Engineer: The target is the YopX protein domain-containing protein: MKTMSDIKFKGKRKDNGKLVHGYFVMDDCDCAYIINVENDGYSAIPVIKTCYEVDAETVSEVAE

The starting antibody Fv, numbered sequentially along each chain, is: VH: QVQLQQSGAELMKPGASVKISCKSTGYTLTDYTLEWIKQRPGHGLEWIGEIIDSPSDTNYNEKFKGKATFTADTSSNTAYMQLSSLTFEDSAVYYCARLNQDLLGYAMDYWGQGTSVTVSS VL: DIVMTQSPSSLSASLGGRVTITCKASQDVNNELGWYQHRPGKGPRLLIHYASILAPGIPSRFSGGGSGRDYSFNISNLEPEDIATYYCLQDYPNSTFGGGTKLEIK

The two are predicted to dock like this:
């Protein structure tokens, strides 16, 4: 079974239609995002490395 | 092991059509955008277009609209590019390449070996 | 479309030397730019992504930098295997290659 950190999603960016990979997040206004995070070694929380708003209808899990 | 294997060289007449295949192994074709690139002898690399994740979602360089058509067979993990109404200017090596969406800034991390198309009378 | 102006179109350098290649974009590409090597008889190979990040397996004698519209690419400690044509590429949303730089080693 894959760990939660191995589960990646794909979606199409609203700004240009390109495919992105990362972790799927919805905000409280039903906007969908694909994000990637990193640990900068200083913060108690992860730092957002990339954040792309995506078309929610295009979001699905990346196959292995 | 990610690999893109292209079909073999083609010797064609002007006015004909040719279909080049690009079989992907080691990953699922629809998870990554697939790029098509042209290189004429003595010229640099030129972007033809891409299949973003399916044949219904494609993006073409305006120069190649009407010349190139992208399709794919997801059950065989194979993409295709058809070049129509061939002219001598279509003589080139054609590459497929995977756009890696896991890399920051994206990049074409794996390339096919190239398919030579020669158009002569 | 974005125009990528790559300089120089060709150059010649000595083994063990250093070369610099530049690309200027017609608009800000926000570091979404890669550098590729195309050796004779082989398919192209990714060297650098996101302007400055080495691709997996690429030795650190290759490097990249720049921002906005102005990008550079360097090879140090030149080896015979570095004889190739080098290209910058931006990918937004229509990809555009630079014109290429043919490197010869004497």

Analyst: All structures and outcomes here come from computational prediction, not from measurement.

Engineer: What do the heavy-chain mutations H:p.Thr28Asn and H:p.Leu29Ile do?

Analyst: They are predicted to be harmless but bring no gain, so the start remains the working design. In CDR-H1, H:Asn28 only grazes target Ala63 and Glu64, and position 29 has no stable contact either way.

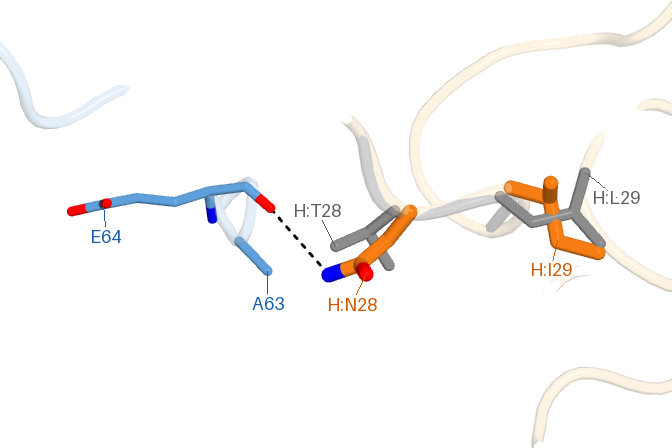
H:p.Thr28Asn and H:p.Leu29Ile near target Ala63 and Glu64, with old side chains gray, new ones orange and target residues blue. Dashes in these pictures mark polar contacts in a single prediction; a bond that most other predictions lack is treated as absent in the text.

Engineer: And H:p.Leu104Val with the light-chain mutation L:p.Pro93Val?

Analyst: The modelled interface holds level, and neither is kept. H:Val104 in CDR-H3 settles against target Lys49, while L:Val93 in CDR-L3 loses proline's backbone hydrogen bond to target Lys18. Gains and losses may cancel.

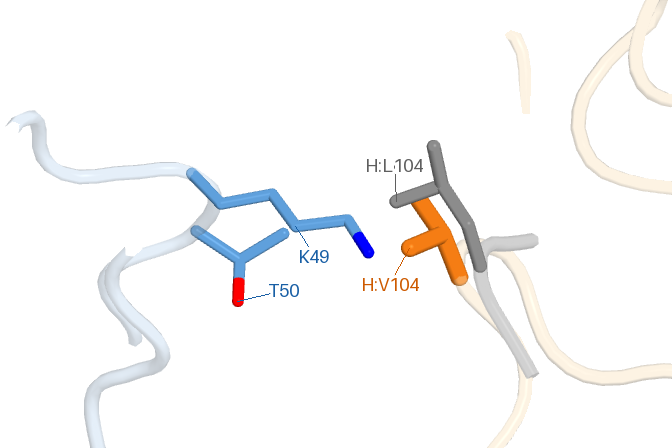
H:p.Leu104Val beside target Lys49 and Thr50.

Engineer: How about H:p.Thr30Ser, H:p.Tyr32Pro and H:p.Asp102Gln?

Analyst: The predicted effect is strongly negative. Previously, H:Thr30 made a backbone hydrogen bond to target Lys10, H:Tyr32 lay against target His21, and H:Asp102 bonded to target His21 and Lys8. The variant cannot be placed reliably, so its contacts are unknown. Proline might distort CDR-H1.

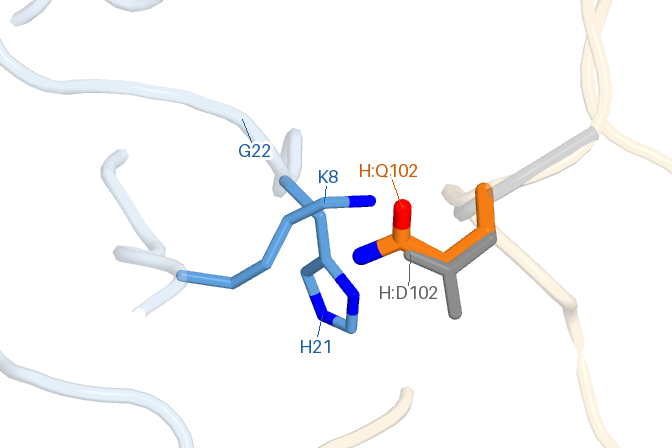
H:p.Asp102Gln, overlaid on the earlier pose, near target Lys8 and His21.

Engineer: What about H:p.Asp57Asn and H:p.Asp102Glu?

Analyst: The modelled interface deteriorates sharply, again with no trustworthy placement. H:Asp57 in CDR-H2 had a salt bridge to target Lys12, which neutral asparagine cannot make. Glutamate keeps the charge at 102 but reaches farther. Either could be responsible.

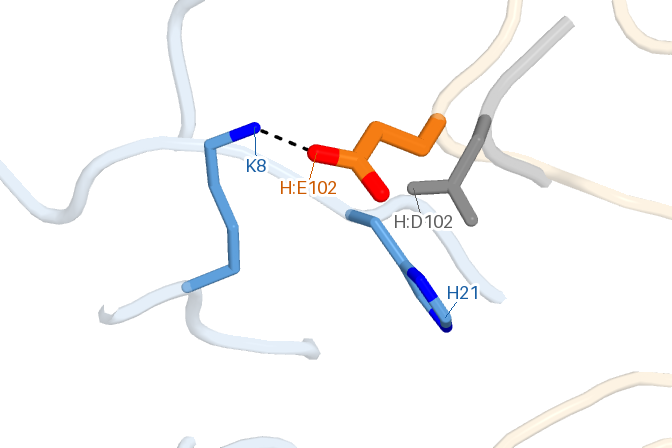
H:p.Asp102Glu near target Lys8 and His21.

Engineer: Take H:p.Gln101Tyr, H:p.Tyr106Trp and L:p.Tyr92Asn.

Analyst: This round is predicted to be harmless, and the working design stands. H:Tyr101 trades target Leu19 and His21 for Tyr52, retaining Val20. H:Trp106 leaves target Lys18, and L:Asn92 loosens against target Asn16. H:Asp102 also loses its bridge to target Lys8, suggesting that bridge is dispensable.

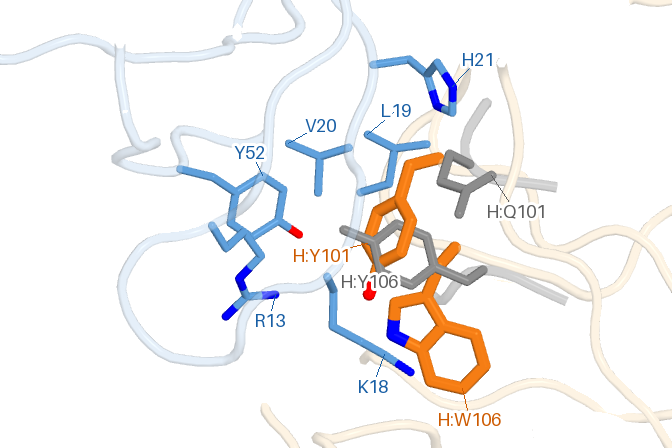
H:p.Gln101Tyr and H:p.Tyr106Trp with target Lys18, Leu19, Val20, His21 and Tyr52.

Engineer: What happens with H:p.Asp31Ile and H:p.Asp53Gln?

Analyst: They are predicted to be harmful. H:Asp31 formed a salt bridge with target Lys10 and contacted target His21, Val62 and Ala63; isoleucine keeps only the backbone bond to His21. H:Gln53 swaps a salt bridge to target Lys12 for a hydrogen bond to Lys10. Removing acids opposite lysines probably explains the decline.

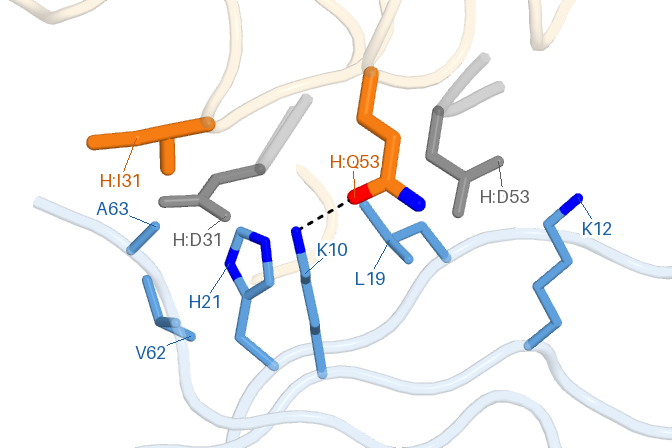
H:p.Asp31Ile and H:p.Asp53Gln with target Lys10, Lys12 and His21.

Engineer: And H:p.Asp31Ile paired with H:p.Ile52Gln?

Analyst: The predicted effect is negative. H:Ile31 rests on target Ala63 and Glu64, while position 52 stays marginal. H:Asp53 switches from target Lys12 to Lys10, as though filling in for the missing acid.

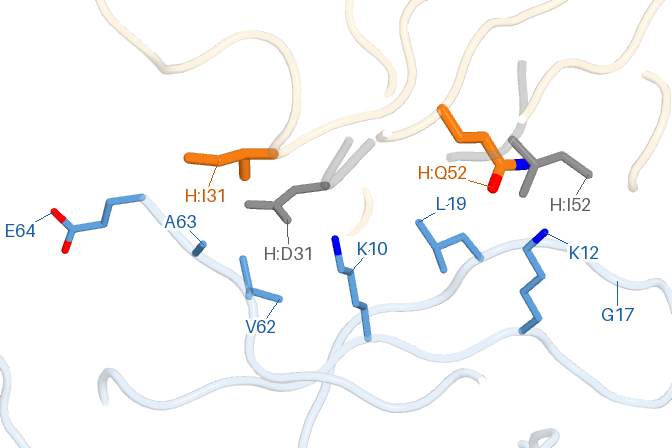
H:p.Asp31Ile and H:p.Ile52Gln with target Lys10, Lys12, Ala63 and Glu64.

Engineer: What of H:p.Tyr32Phe, H:p.Thr33Ser and H:p.Asp102Gln?

Analyst: The modelled interface deteriorates. H:Phe32 still meets target His21, and H:Ser33 still brushes target Leu19. H:Gln102 touches target His21 but loses the hydrogen bond to it and the bridge to Lys8, making it the likeliest cause.

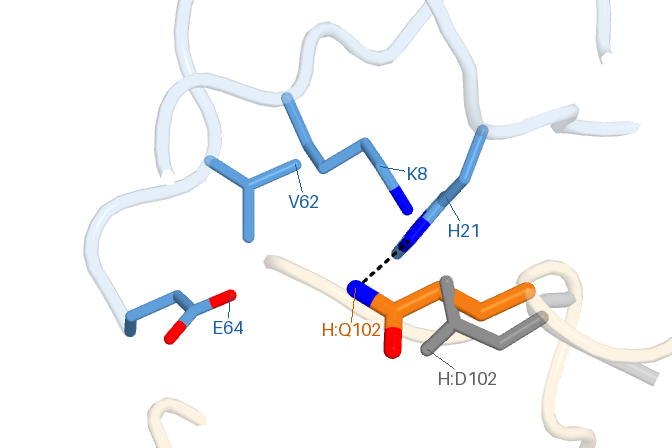
H:p.Asp102Gln near target Lys8 and His21.

Engineer: How do L:p.Pro93Arg and L:p.Asn94Ser fare?

Analyst: The modelled interface improves, and this becomes the working design. L:Arg93 hydrogen-bonds to the backbone of target Asp15, while the backbone bond to target Lys18 passes from position 93 to L:Ser94. L:Glu32 gains a salt bridge to target Arg13, and L:Tyr92 a backbone bond to target Asn16. Replacing rigid proline may let CDR-L3 fit this target loop better.

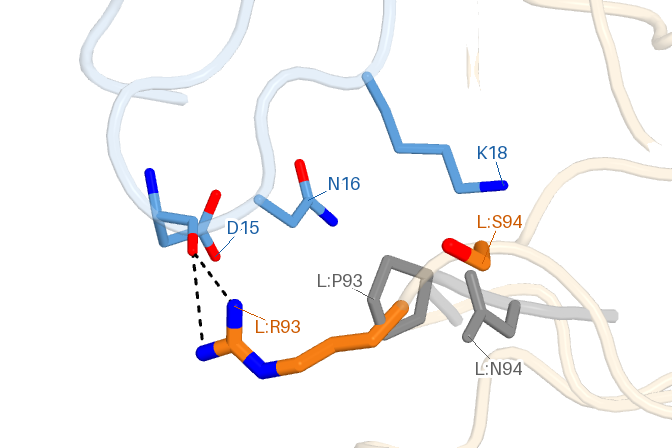
L:p.Pro93Arg and L:p.Asn94Ser with target Asp15, Asn16 and Lys18.

Engineer: What do H:p.Leu29Phe and H:p.Tyr106Leu do?

Analyst: They are predicted to be helpful, and both carry forward. H:Phe29 makes no lasting contact. H:Leu106 stays against target Lys18 but gives up the hydrogen bonds that tyrosine has in the working design, to target Arg13 and the Leu19 backbone. Meanwhile, H:Leu104 reaches target Asn36 and L:Ser95 bonds to target Lys18. The benefit may be indirect.

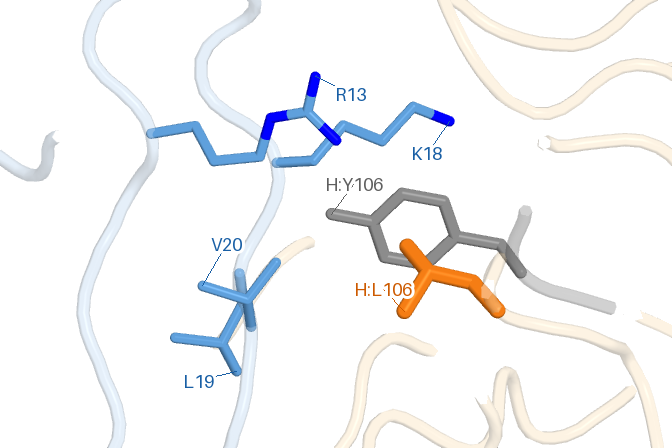
H:p.Tyr106Leu with target Arg13, Lys18 and Leu19.

Engineer: And H:p.Asp53Glu with L:p.Ser95Arg?

Analyst: The predicted effect is severely negative. H:Glu53 loses the bridge to target Lys12 despite keeping its charge. L:Arg95 replaces a hydrogen bond to target Lys18 with a nearby positive charge, and H:Glu50 loses its bridge to that lysine. Poor reach and repulsion may both contribute.

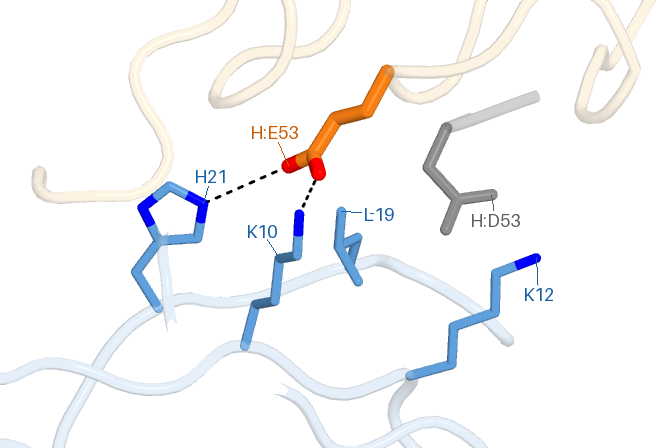
H:p.Asp53Glu with target Lys10, Lys12 and Leu19.

Engineer: What about H:p.Glu50Asp and H:p.Gln101Tyr?

Analyst: These are predicted to be very harmful. H:Asp50 appears too short to bridge to target Lys18, although L:Asp91 picks up that lysine. H:Tyr101 still covers target Leu19, Val20 and His21 but loses a hydrogen bond to the Leu19 backbone. H:Asp53 also releases target Lys12. Tyrosine at 101 was tolerated earlier, which casts more suspicion on position 50.

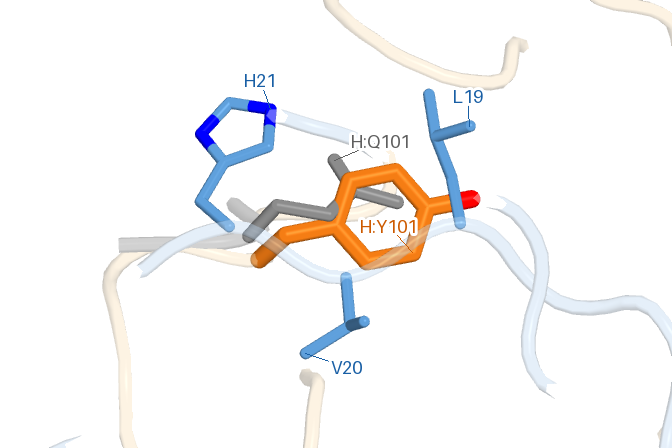
H:p.Gln101Tyr with target Leu19, Val20 and His21.

Engineer: Consider H:p.Asp31Asn and H:p.Asp57Ile.

Analyst: The modelled interface deteriorates greatly. H:Asn31 preserves aspartate's contacts except the bridge to target Lys10. H:Ile57 merely leans on target Lys12, and H:Asp53 loses its bridge there too. Shape without charge seems insufficient for these lysines.

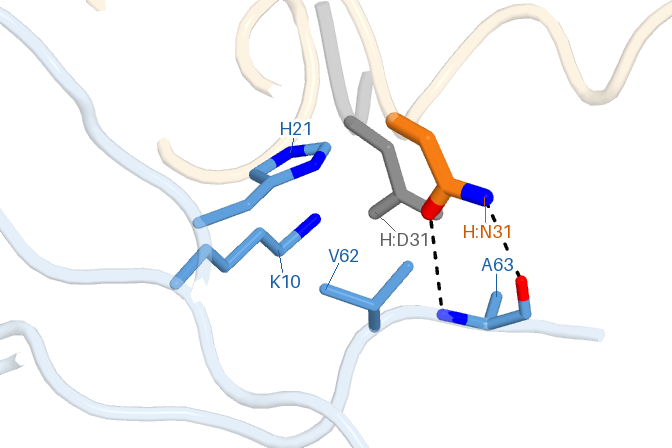
H:p.Asp31Asn with target Lys10, His21, Val62 and Ala63.

Engineer: How about H:p.Thr30Ser and H:p.Leu104Phe?

Analyst: The predicted effect is neutral, and neither is adopted. H:Ser30 retains the bond to target Lys10, which uses the binder's backbone. H:Phe104 sits against target Asn36 and Lys49, as leucine did.

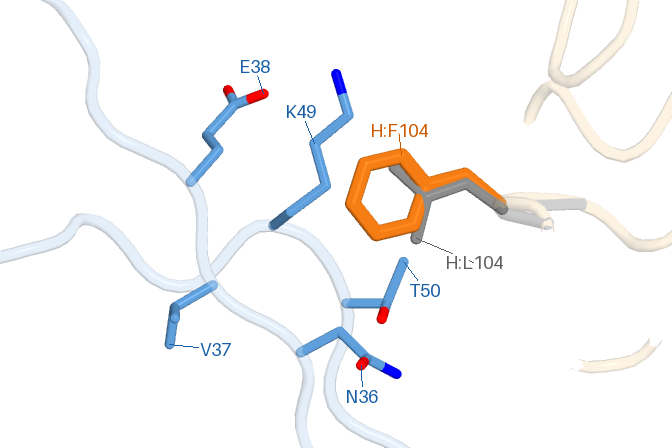
H:p.Leu104Phe with target Asn36 and Lys49.

Engineer: What comes of H:p.Leu99Asp, H:p.Leu106Gly and L:p.Ser94Gly?

Analyst: The predicted effect is positive, and all three enter the working design. Neither H:Asp99 nor H:Gly106 holds a target contact, while L:Gly94 keeps the backbone bond to target Lys18. L:Asp91 regains a salt bridge to that lysine, though L:Ser95 and H:Gln101 lose their hydrogen bonds to target Lys18 and Leu19. Extra room and negative charge might suit the lysine, but no mutation can be credited alone.

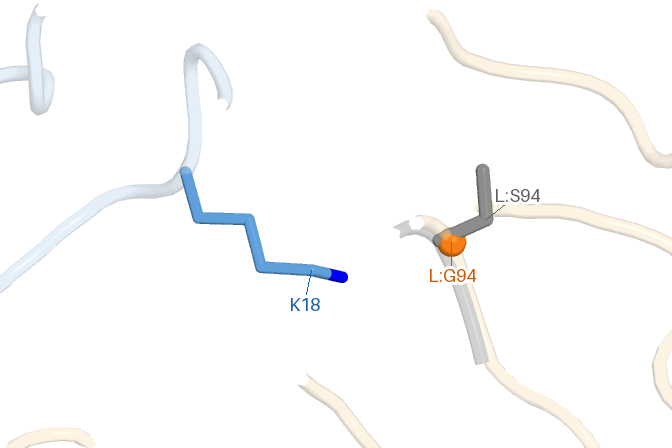
L:p.Ser94Gly beside target Lys18.

Engineer: And H:p.Thr33Lys with H:p.Leu104Phe?

Analyst: The pair is predicted to be highly harmful. H:Lys33 contacts target Leu19 but brings a positive charge close to target Lys18. H:Phe104 keeps target Asn36 and Lys49 while losing Thr50. Since phenylalanine was tolerated before, repulsion is the likelier explanation.

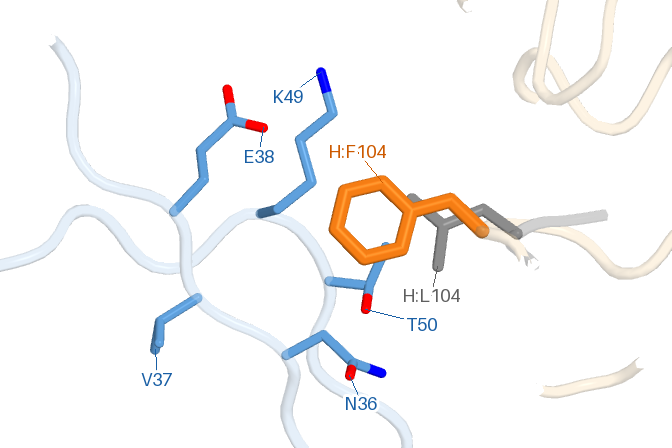
H:p.Leu104Phe with target Asn36, Lys49 and Thr50.

Engineer: What about H:p.Phe29Leu, H:p.Asp102Glu and L:p.Arg93Gln?

Analyst: The modelled interface deteriorates. Position 29 still has no contact. H:Glu102 touches target His21 without aspartate's hydrogen bond, and L:Gln93 only skims the target loop, losing the bond to the Asp15 backbone. Either loss could matter.

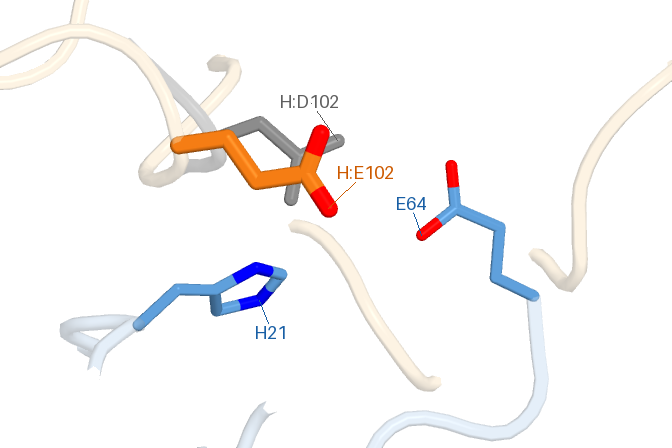
H:p.Asp102Glu near target His21 and Glu64.

Engineer: And H:p.Tyr27Phe, H:p.Ile52Tyr and H:p.Asp102Tyr?

Analyst: Their predicted effect is strongly negative. Position 27 stays out of contact. H:Tyr52 bonds to target Lys10 and presses against Lys12 and Leu19, perhaps crowding H:Asp53, whose bridge to target Lys12 disappears. H:Tyr102 contacts target Lys8 and His21 but loses the hydrogen bond, and L:Asp91 loses its bridge to target Lys18.

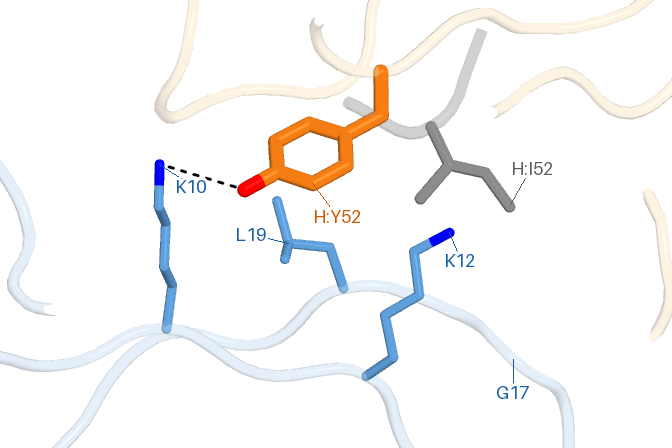
H:p.Ile52Tyr with target Lys10, Lys12 and Leu19.

Engineer: Which design is best overall?

Analyst: The one carrying H:p.Leu29Phe, H:p.Leu99Asp, H:p.Tyr106Gly, L:p.Pro93Arg and L:p.Asn94Gly. Its interface is confidently modelled and predicted to be far better than the start's: VH: QVQLQQSGAELMKPGASVKISCKSTGYTFTDYTLEWIKQRPGHGLEWIGEIIDSPSDTNYNEKFKGKATFTADTSSNTAYMQLSSLTFEDSAVYYCARDNQDLLGGAMDYWGQGTSVTVSS VL: DIVMTQSPSSLSASLGGRVTITCKASQDVNNELGWYQHRPGKGPRLLIHYASILAPGIPSRFSGGGSGRDYSFNISNLEPEDIATYYCLQDYRGSTFGGGTKLEIK

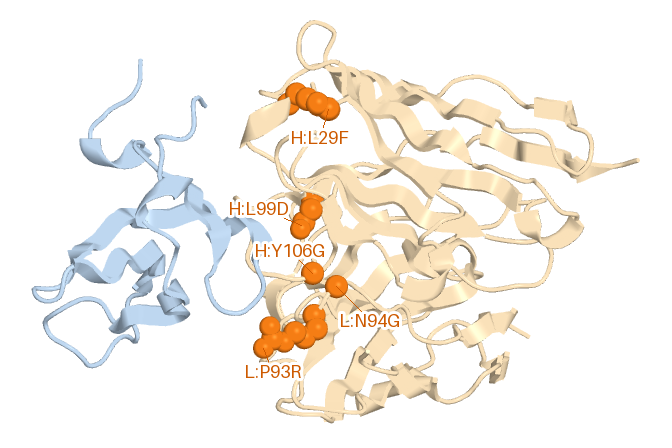
The final complex, with the target pale blue, the binder pale orange and side chains that differ from the start as orange spheres.

Engineer: So what does this target want from a binder?

Analyst: The predictions favor acids of the right length facing its basic residues: H:Asp31 for target Lys10, H:Asp53 and H:Asp57 for target Lys12, H:Glu50 and L:Asp91 for target Lys18, and L:Glu32 for target Arg13. They also favor H:Asp102 hydrogen-bonding to target His21; every round replacing it fares worse, though always alongside other mutations.

In CDR-L3, they favor L:Arg93 reaching the target Asp15 backbone and a small residue at 94, whose backbone holds target Lys18. H:Tyr32 and H:Gln101 cover the strand around target His21, while H:Leu104 and L:Tyr50 meet target Lys49 and Thr50. Heavy-chain position 104 accepts several hydrophobic shapes, and 106 needs no large side chain.

The predictions argue against neutralizing or resizing the bridging acids, adding bulk at heavy-chain position 52, and placing positive charge near target Lys18.